Side-chain replacements in an antibody against a DUF4625 protein

The target was a DUF4625 domain-containing protein from Bacteroidota: MKYFIPLLLAVFLITACNDDDDYDEHDYHLEYIATASVDLPDEFIYGNYYKIKGTIELPNTCYFYYNQYDYFYEGTTRLIYPIAHVDDGVSCDDEVSIAEFVIPVHALQQETYIFKFYTGEDESGEDTFLTLEVPVVIN

The starting binder was an antibody Fv, a pair of heavy and light variable domains: VH: EVQLVQSGAEVKKPGASVKVSCKASGYTFTDYDMHWVRQAPGQGLEWIGGIDPEDGKEVYRRKFQGRVTMTADTSTSTVYMELSSLRSEDTAVYYCAREGFFSDFDVWGQGTLVTVSS VL: DVQVTQSPSSLSASVGDRVTITCRSSQSAPRVRLSNKLSWYLHKPGKAPQLLIYEASNRASGVPDRFSGSGSGTDFTLTISSLQPEDFATYYCMQDSVYPYTFGQGTKVEIK

Here is the predicted structure of the unmutated complex.
Amino acid sequence: MKYFIPLLLAVFLITACNDDDDYDEHDYHLEYIATASVDLPDEFIYGNYYKIKGTIELPNTCYFYYNQYDYFYEGTTRLIYPIAHVDDGVSCDDEVSIAEFVIPVHALQQETYIFKFYTGEDESGEDTFLTLEVPVVIN
Amino acid sequence: EVQLVQSGAEVKKPGASVKVSCKASGYTFTDYDMHWVRQAPGQGLEWIGGIDPEDGKEVYRRKFQGRVTMTADTSTSTVYMELSSLRSEDTAVYYCAREGFFSDFDVWGQGTLVTVSS
Amino acid sequence: DVQVTQSPSSLSASVGDRVTITCRSSQSAPRVRLSNKLSWYLHKPGKAPQLLIYEASNRASGVPDRFSGSGSGTDFTLTISSLQPEDFATYYCMQDSVYPYTFGQGTKVEIK
Repeated sequence: MKYFIPLLLAVFLITACNDDDDYDEHDYHLEYIATASVDLPDEFIYGNYYKIKGTIELPNTCYFYYNQYDYFYEGTTRLIYPIAHVDDGVSCDDEVSIAEFVIPVHALQQETYIFKFYTGEDESGEDTFLTLEVPVVIN
Repeated sequence: EVQLVQSGAEVKKPGASVKVSCKASGYTFTDYDMHWVRQAPGQGLEWIGGIDPEDGKEVYRRKFQGRVTMTADTSTSTVYMELSSLRSEDTAVYYCAREGFFSDFDVWGQGTLVTVSS
Repeated sequence: DVQVTQSPSSLSASVGDRVTITCRSSQSAPRVRLSNKLSWYLHKPGKAPQLLIYEASNRASGVPDRFSGSGSGTDFTLTISSLQPEDFATYYCMQDSVYPYTFGQGTKVEIK
């Protein structure tokens, strides 16, 4: 027996007992959801706070929305991907529902904002977007 | 000014329950989600869950599911967290935290020490 | 769940030093890796945690200019340009993109 580490093994096993917090993905998984609509202001005033509102479509009763999203910076562009929790291993009814998303923005960019809201994938598997602009007024 | 004021320290025996309160002031209570975070001795911060005080919808970290209940009382601007079936490893300081505009925890309560011992 | 790993777990530094702390998030869903949904907190014993940085790089109100955040996707950095006596504390990052929200393990910054 060249490797005998009984104490470190006990610590490692204690860490493994905490895996119940990360219970297997067959309970649920995360999925990007296509944006259905967006309501943007005509302009931002530099330094002001805004709530950007939109909607998503949940395709069945296994989809749950908790107003979660990924928000990426690409220069003057902001990419937005709404995220749903999707239950696994249960029967889903084909009942479509609409959920509202709310995205806070603090207008600290002087250049016109370009927002890209995820709308799904094209035939080649590339992401598609609803692209909208909001000019910035500087006082 | 925005403040979160928590109830005082608790000493409990294993198997008991504890209910910690968090009273909000200085803002519109129903506009912001409230979360609970704990820190056990010698450990890091651990998110427990949150509640939307407008409609009472909760979300819990899976390890607490079935043992934790969060409620909101809009008439007193107070959020409660109840943790049942207490174990010694639940000994921790429990914080309430307001979720700000950007999902950041921008305002925190002072913390409530819960001690679980025989 | 998105896992968040901080490095280092502790460091020793002197007043005036430049301090850098890193945070790396895992991916628990497809393409969840180019997000700035990460916040940084300062925590001293006996006190509540304090927000320093939101959305990876934005300084919270009242936070001194010596604190800065950077990164996106999976790799994030908190920098303290010139460490002050009040900055000796434990620092945590937290991903706030998806539930469950998850903290890094913490980085203890100690006086040398």

Antibody residues carry the prefix H: or L: for the heavy or light chain, and target residues have no prefix. Numbering runs sequentially along each chain and follows no antibody scheme. All structures and binding effects described here were predicted by computation, and none was measured.

The modelled site lay mostly on the target's strands and was rich in tyrosine. In CDR-L3, L:V98 sat against L30, Q68 and I83, while L:Y99 lay against Y66 and Q68. CDR-L1 reached Y32 and the stretch from Y69 to Y73, and its L:R31 formed salt bridges with E121 and D127. From CDR-H3, H:F101 and H:F102 covered a patch made of Y49, K51, P104, V105 and H106. Each mutant was made from, and compared with, the best design so far, called the baseline.

1. L:V98S decreased predicted affinity sharply. The valine in CDR-L3 had rested against L30, Q68 and I83, a surface with plenty of hydrocarbon. Serine is smaller and polar, so it probably could not cover the leucine and isoleucine as valine had. The mutant could not be placed reliably on the target, which left its own contacts unknown.

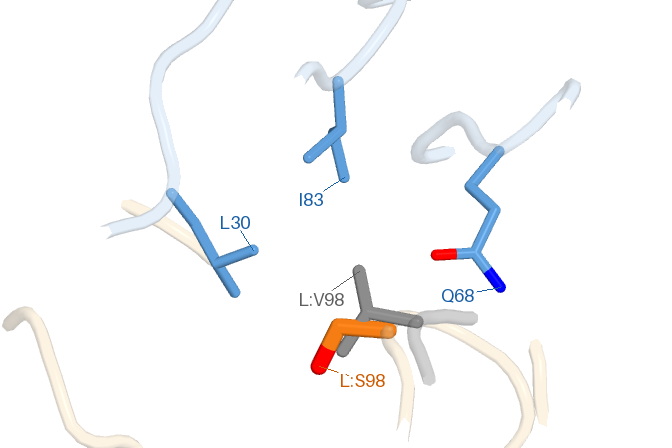
The L:V98S replacement overlaid on the baseline pose, with the old side chain in gray, the new one in orange and target residues L30, Q68 and I83 in blue. Here and below, any dashes link polar atoms that lie close in one sampled model; only those that persist from model to model count as bonds in the text.

2. L:Y99L, at the next position, made a far poorer predicted binder. The tyrosine had leaned on Y66 and Q68 while its backbone formed hydrogen bonds with Q68 and H85. Leucine has the same backbone groups, but no trustworthy complex emerged. The broad, flat ring may have supplied both packing surface and the support that kept those bonds aligned.

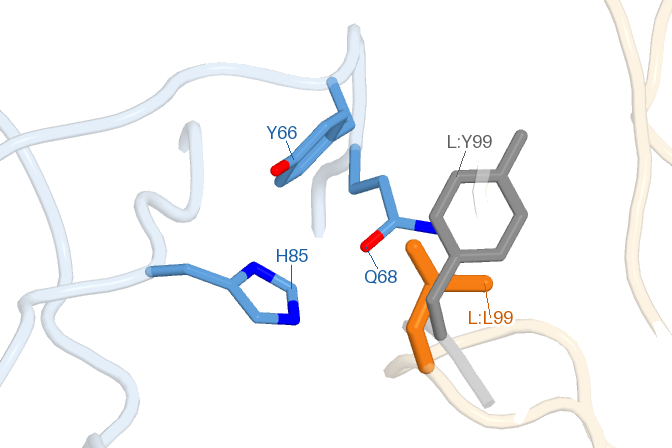
L:Y99L superimposed on the baseline pose, beside target residues Y66, Q68 and H85.

3. With L:V98Q, predicted affinity was much lower. Glutamine put a longer, flexible side chain with an amide tip where the compact valine had met L30 and I83. Burying an amide is costly unless it finds hydrogen-bond partners. That was a plausible cause, although the binding geometry was too uncertain to check it.

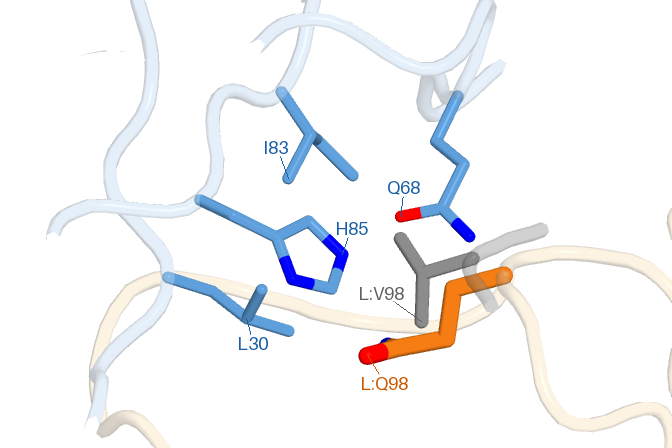
L:V98Q with target residues L30, Q68, I83 and H85.

4. The L:V98H mutant was expected to be a far weaker binder. As with serine and glutamine, the prediction settled on no dependable arrangement of the complex. Histidine's rigid, polar ring probably matched neither the shape nor the chemistry of the space that valine had occupied among L30, Q68 and I83.

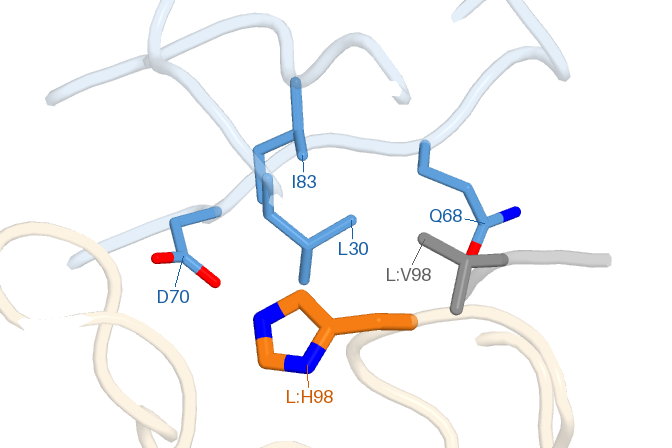
A close view of L:V98H and target residues L30, Q68, D70 and I83.

5. L:N36G, in CDR-L1, left predicted affinity about the same. The asparagine had lain against Y73 and shared a backbone-to-backbone hydrogen bond with Y71, whereas glycine only grazed Y71. The antibody shifted, and the backbone bond to Y32 passed from L:R31 to L:R33. Similarly, D70 lost its hydrogen bond with L:S97 and gained one with the backbone of L:S35. These exchanges may have roughly cancelled, and the starting design remained the baseline.

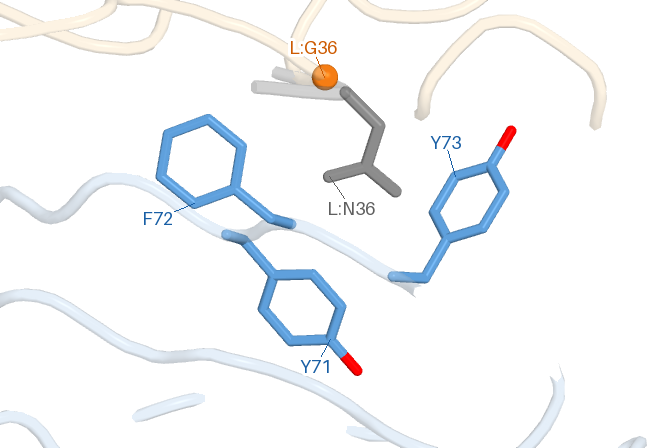
L:N36G alongside target residues Y71, F72 and Y73.

6. Predicted affinity decreased steeply with L:P100M. This CDR-L3 proline had made only glancing contact with Y28, so lost packing hardly explained the result, and the mutant gave no reliable structure to inspect. Proline restricts the backbone, however, and here it may have held L:V98 and L:Y99 in position against the target.

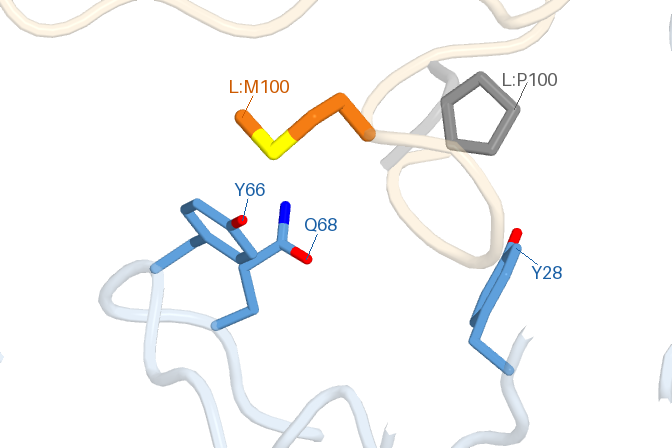
L:P100M overlaid on the baseline pose, with target residues Y28, Y66 and Q68.

7. L:Y99H produced a much poorer predicted binder. Histidine kept an aromatic ring where tyrosine had met Y66 and Q68, but a smaller and more polar one, and the mutant's position on the target was unresolved. Together with the leucine result, this suggested that neither hydrophobicity nor a ring alone could stand in for tyrosine.

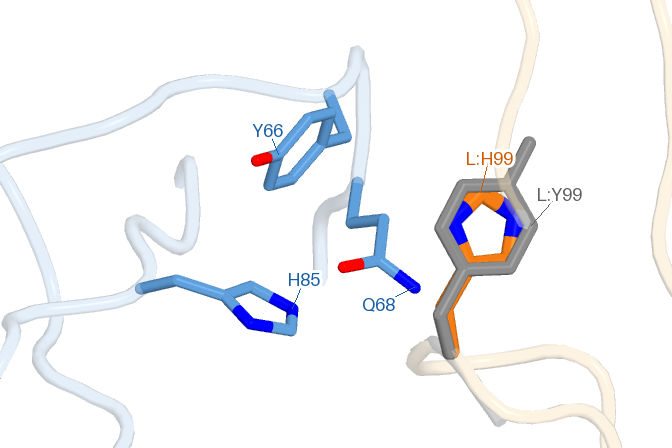
L:Y99H near target residues Y66, Q68 and H85.

8. For L:P100Y, predicted affinity was far lower. The proline had only brushed Y28, and with no credible model of the new complex, there was no telling whether tyrosine reached it. A flexible chain and an aromatic ring had now fared alike at this position, which pointed to the loss of proline's backbone constraint, or to a lack of room for larger residues.

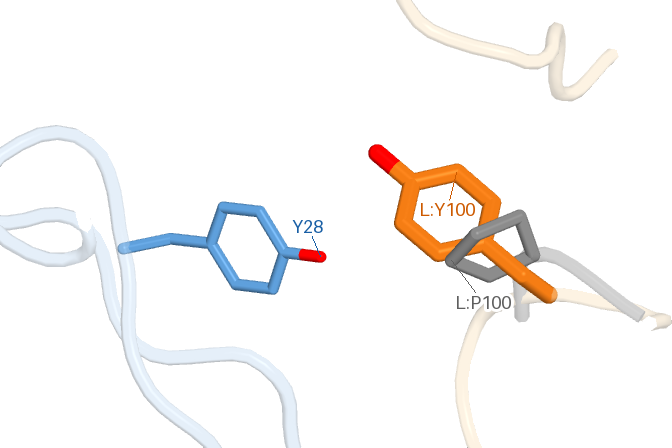
L:P100Y superimposed on the baseline pose, next to target residue Y28.

9. L:V98T was expected to be a weaker binder. Threonine has nearly the shape of valine, with a hydroxyl in place of one methyl group. It stayed against Q68 and formed a hydrogen bond with H85, but gave up the packing with L30 and I83. The antibody also moved, losing the H:R62 salt bridge with D27, the L:D1 hydrogen bond to Y28 and the L:S35 packing against D70. The new polar contact apparently did not repay those losses.

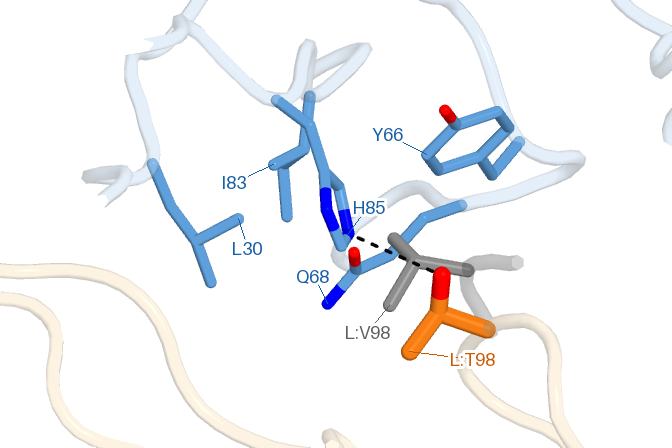
L:V98T among target residues L30, Y66, Q68, I83 and H85.

10. L:V98I increased predicted affinity. Isoleucine kept valine's contacts with L30, Q68 and I83 and extended the packing to H85. The gain came despite a shift that broke the salt bridge between H:R62 and D27 and took H:F102 off Y49 and V105. An extra carbon probably filled the space better while preserving the nonpolar character that serine, glutamine, histidine and threonine had all compromised. This mutant became the baseline.

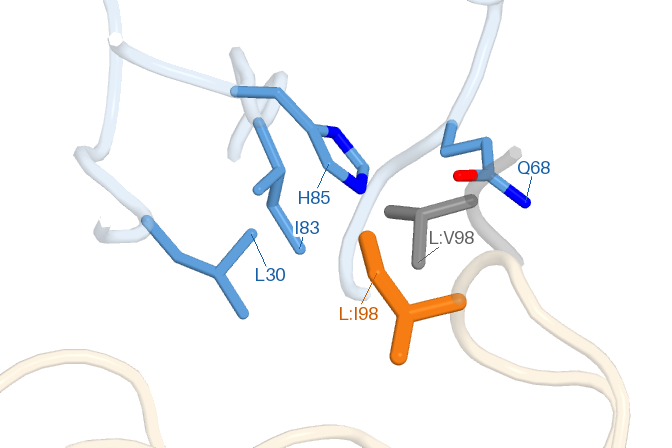
L:V98I with target residues L30, Q68, I83 and H85.

11. H:F101W, in CDR-H3, made no appreciable difference to predicted affinity. In the new baseline, the phenylalanine had rested on Y49 and P104. The larger tryptophan touched both and reached K51, and the neighbouring H:F102 regained Y49. The added contacts did not translate into a predicted benefit, so the replacement was not kept.

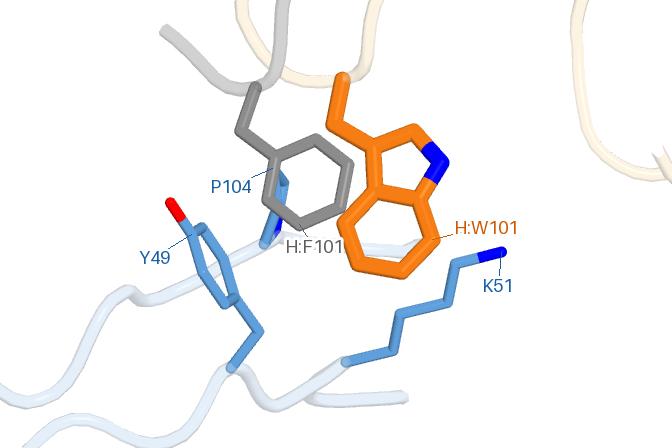
H:F101W beside target residues Y49, K51 and P104.

12. H:D104G gave a better predicted binder. Neither the aspartate nor the glycine at this CDR-H3 position made any lasting contact with the target, but nearby H:F102 gained packing against V105 and H106. The effect was therefore probably indirect. Removing a charged side chain and freeing the backbone may have let the loop present its aromatic residues more favorably. The replacement joined L:V98I in the baseline.

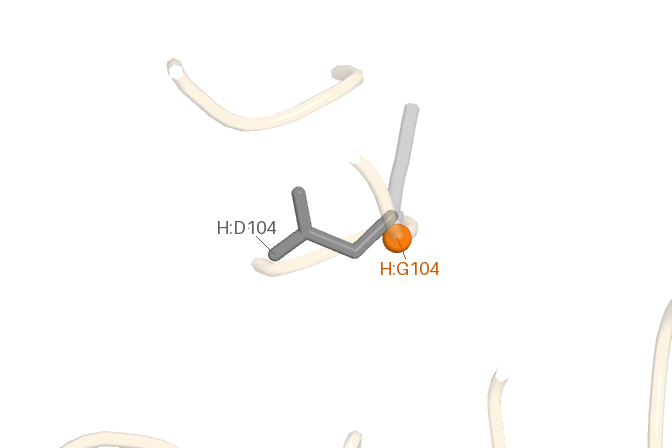
H:D104G with the earlier binder overlaid on the new pose and no target residue near enough to be drawn.

13. When H:F101W was made on the baseline carrying H:G104, predicted affinity was higher. Both the old and new rings lay against Y49, K51 and P104, so the contact partners alone did not explain the gain. The antibody did shift, and the glycine-containing loop may have let the broader indole settle more closely on the tyrosine, the proline and the lysine's hydrocarbon stem. A replacement that had been neutral alongside H:D104 thus helped alongside H:G104, and it was carried forward.

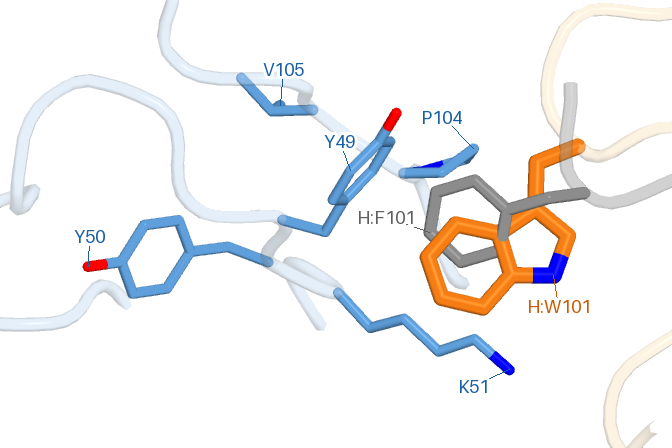
H:F101W with target residues Y49, Y50, K51, P104 and V105.

14. With L:A29Y, in CDR-L1, predicted affinity was essentially unchanged. Alanine had scarcely reached L30, whereas tyrosine lay against both Y28 and L30 and formed a hydrogen bond with Y28. The antibody moved as well, and the cost of accommodating the large ring may have offset its new contacts. The baseline kept its alanine.

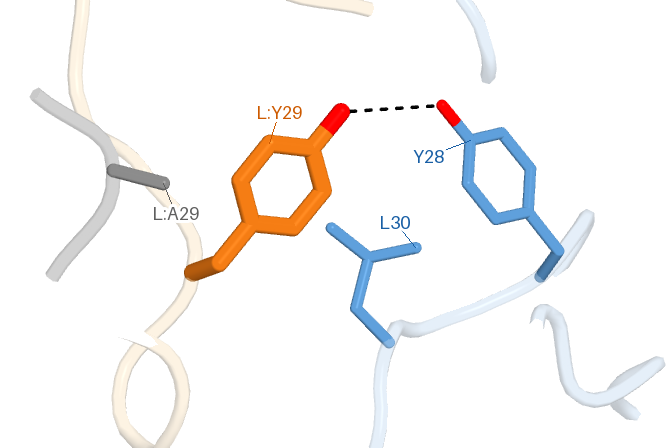
L:A29Y next to target residues Y28 and L30.

15. The H:F102I mutant was expected to bind about as well as the baseline. Phenylalanine had spread across Y49, P104, V105 and H106, while the smaller isoleucine only skimmed P104 and H106. As the antibody repositioned, H:W101 gained packing against Y50 and a hydrogen bond to the V105 backbone, and the backbone of H:D31 bonded to K51. L:S35 lost a hydrogen bond to D70. The heavy chain's new contacts seemed to compensate for the missing ring, but with no net gain the phenylalanine stayed.

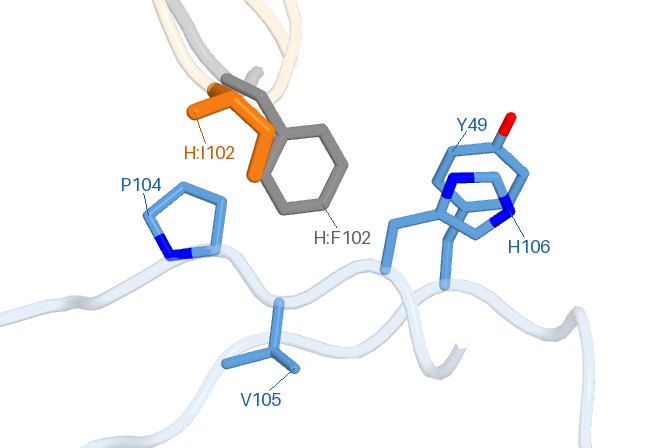
H:F102I with target residues Y49, P104, V105 and H106.

The best design overall was mutant 13, which combined L:V98I, H:D104G and H:F101W. Its predicted affinity was far higher than that of the starting antibody, and its interface was modelled with confidence.

Its sequence was: VH: EVQLVQSGAEVKKPGASVKVSCKASGYTFTDYDMHWVRQAPGQGLEWIGGIDPEDGKEVYRRKFQGRVTMTADTSTSTVYMELSSLRSEDTAVYYCAREGWFSGFDVWGQGTLVTVSS VL: DVQVTQSPSSLSASVGDRVTITCRSSQSAPRVRLSNKLSWYLHKPGKAPQLLIYEASNRASGVPDRFSGSGSGTDFTLTISSLQPEDFATYYCMQDSIYPYTFGQGTKVEIK

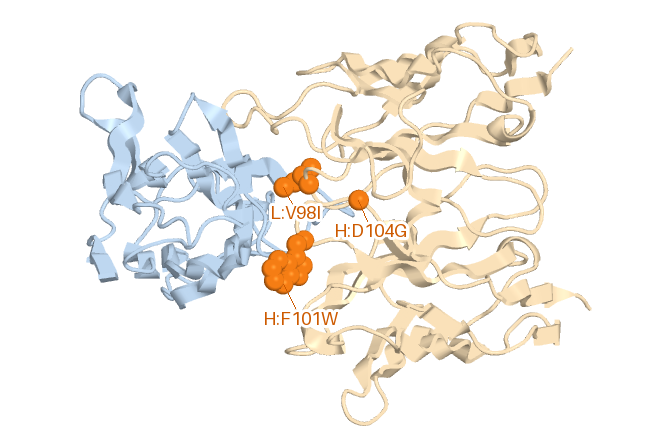
The whole final complex, with the target in pale blue, the antibody in pale orange and the replacements L:V98I, H:D104G and H:F101W as orange spheres.

What the predictions favored most clearly was a close fit between CDR-L3 and the target surface formed by L30, Y66, Q68, I83 and H85. Position L:98 called for a branched, nonpolar side chain, with isoleucine ahead of valine. Position L:99 did best as tyrosine, with its ring against Y66 and Q68 and its backbone bonded to Q68 and H85. Position L:100 did best as proline, probably for the shape it gave the loop.

At the patch around Y49, K51 and P104, the predictions favored tryptophan at H:101, provided that glycine had replaced aspartate at H:104. Position H:102 accepted either phenylalanine or isoleucine. CDR-L1 completed much of the final interface, with L:V32 against L30, E31, Y32 and I83, L:S35 hydrogen-bonded to D70, and L:R31 paired with E121 and D127, although no mutant tested how much these residues mattered.

The changes to avoid, on these predictions, were polar residues at L:98, smaller substitutes for the tyrosine at L:99 and bulky replacements for the proline at L:100. Extra contacts alone were a poor guide, since a new hydrogen bond accompanied lower predicted affinity at L:98 and no change at L:29.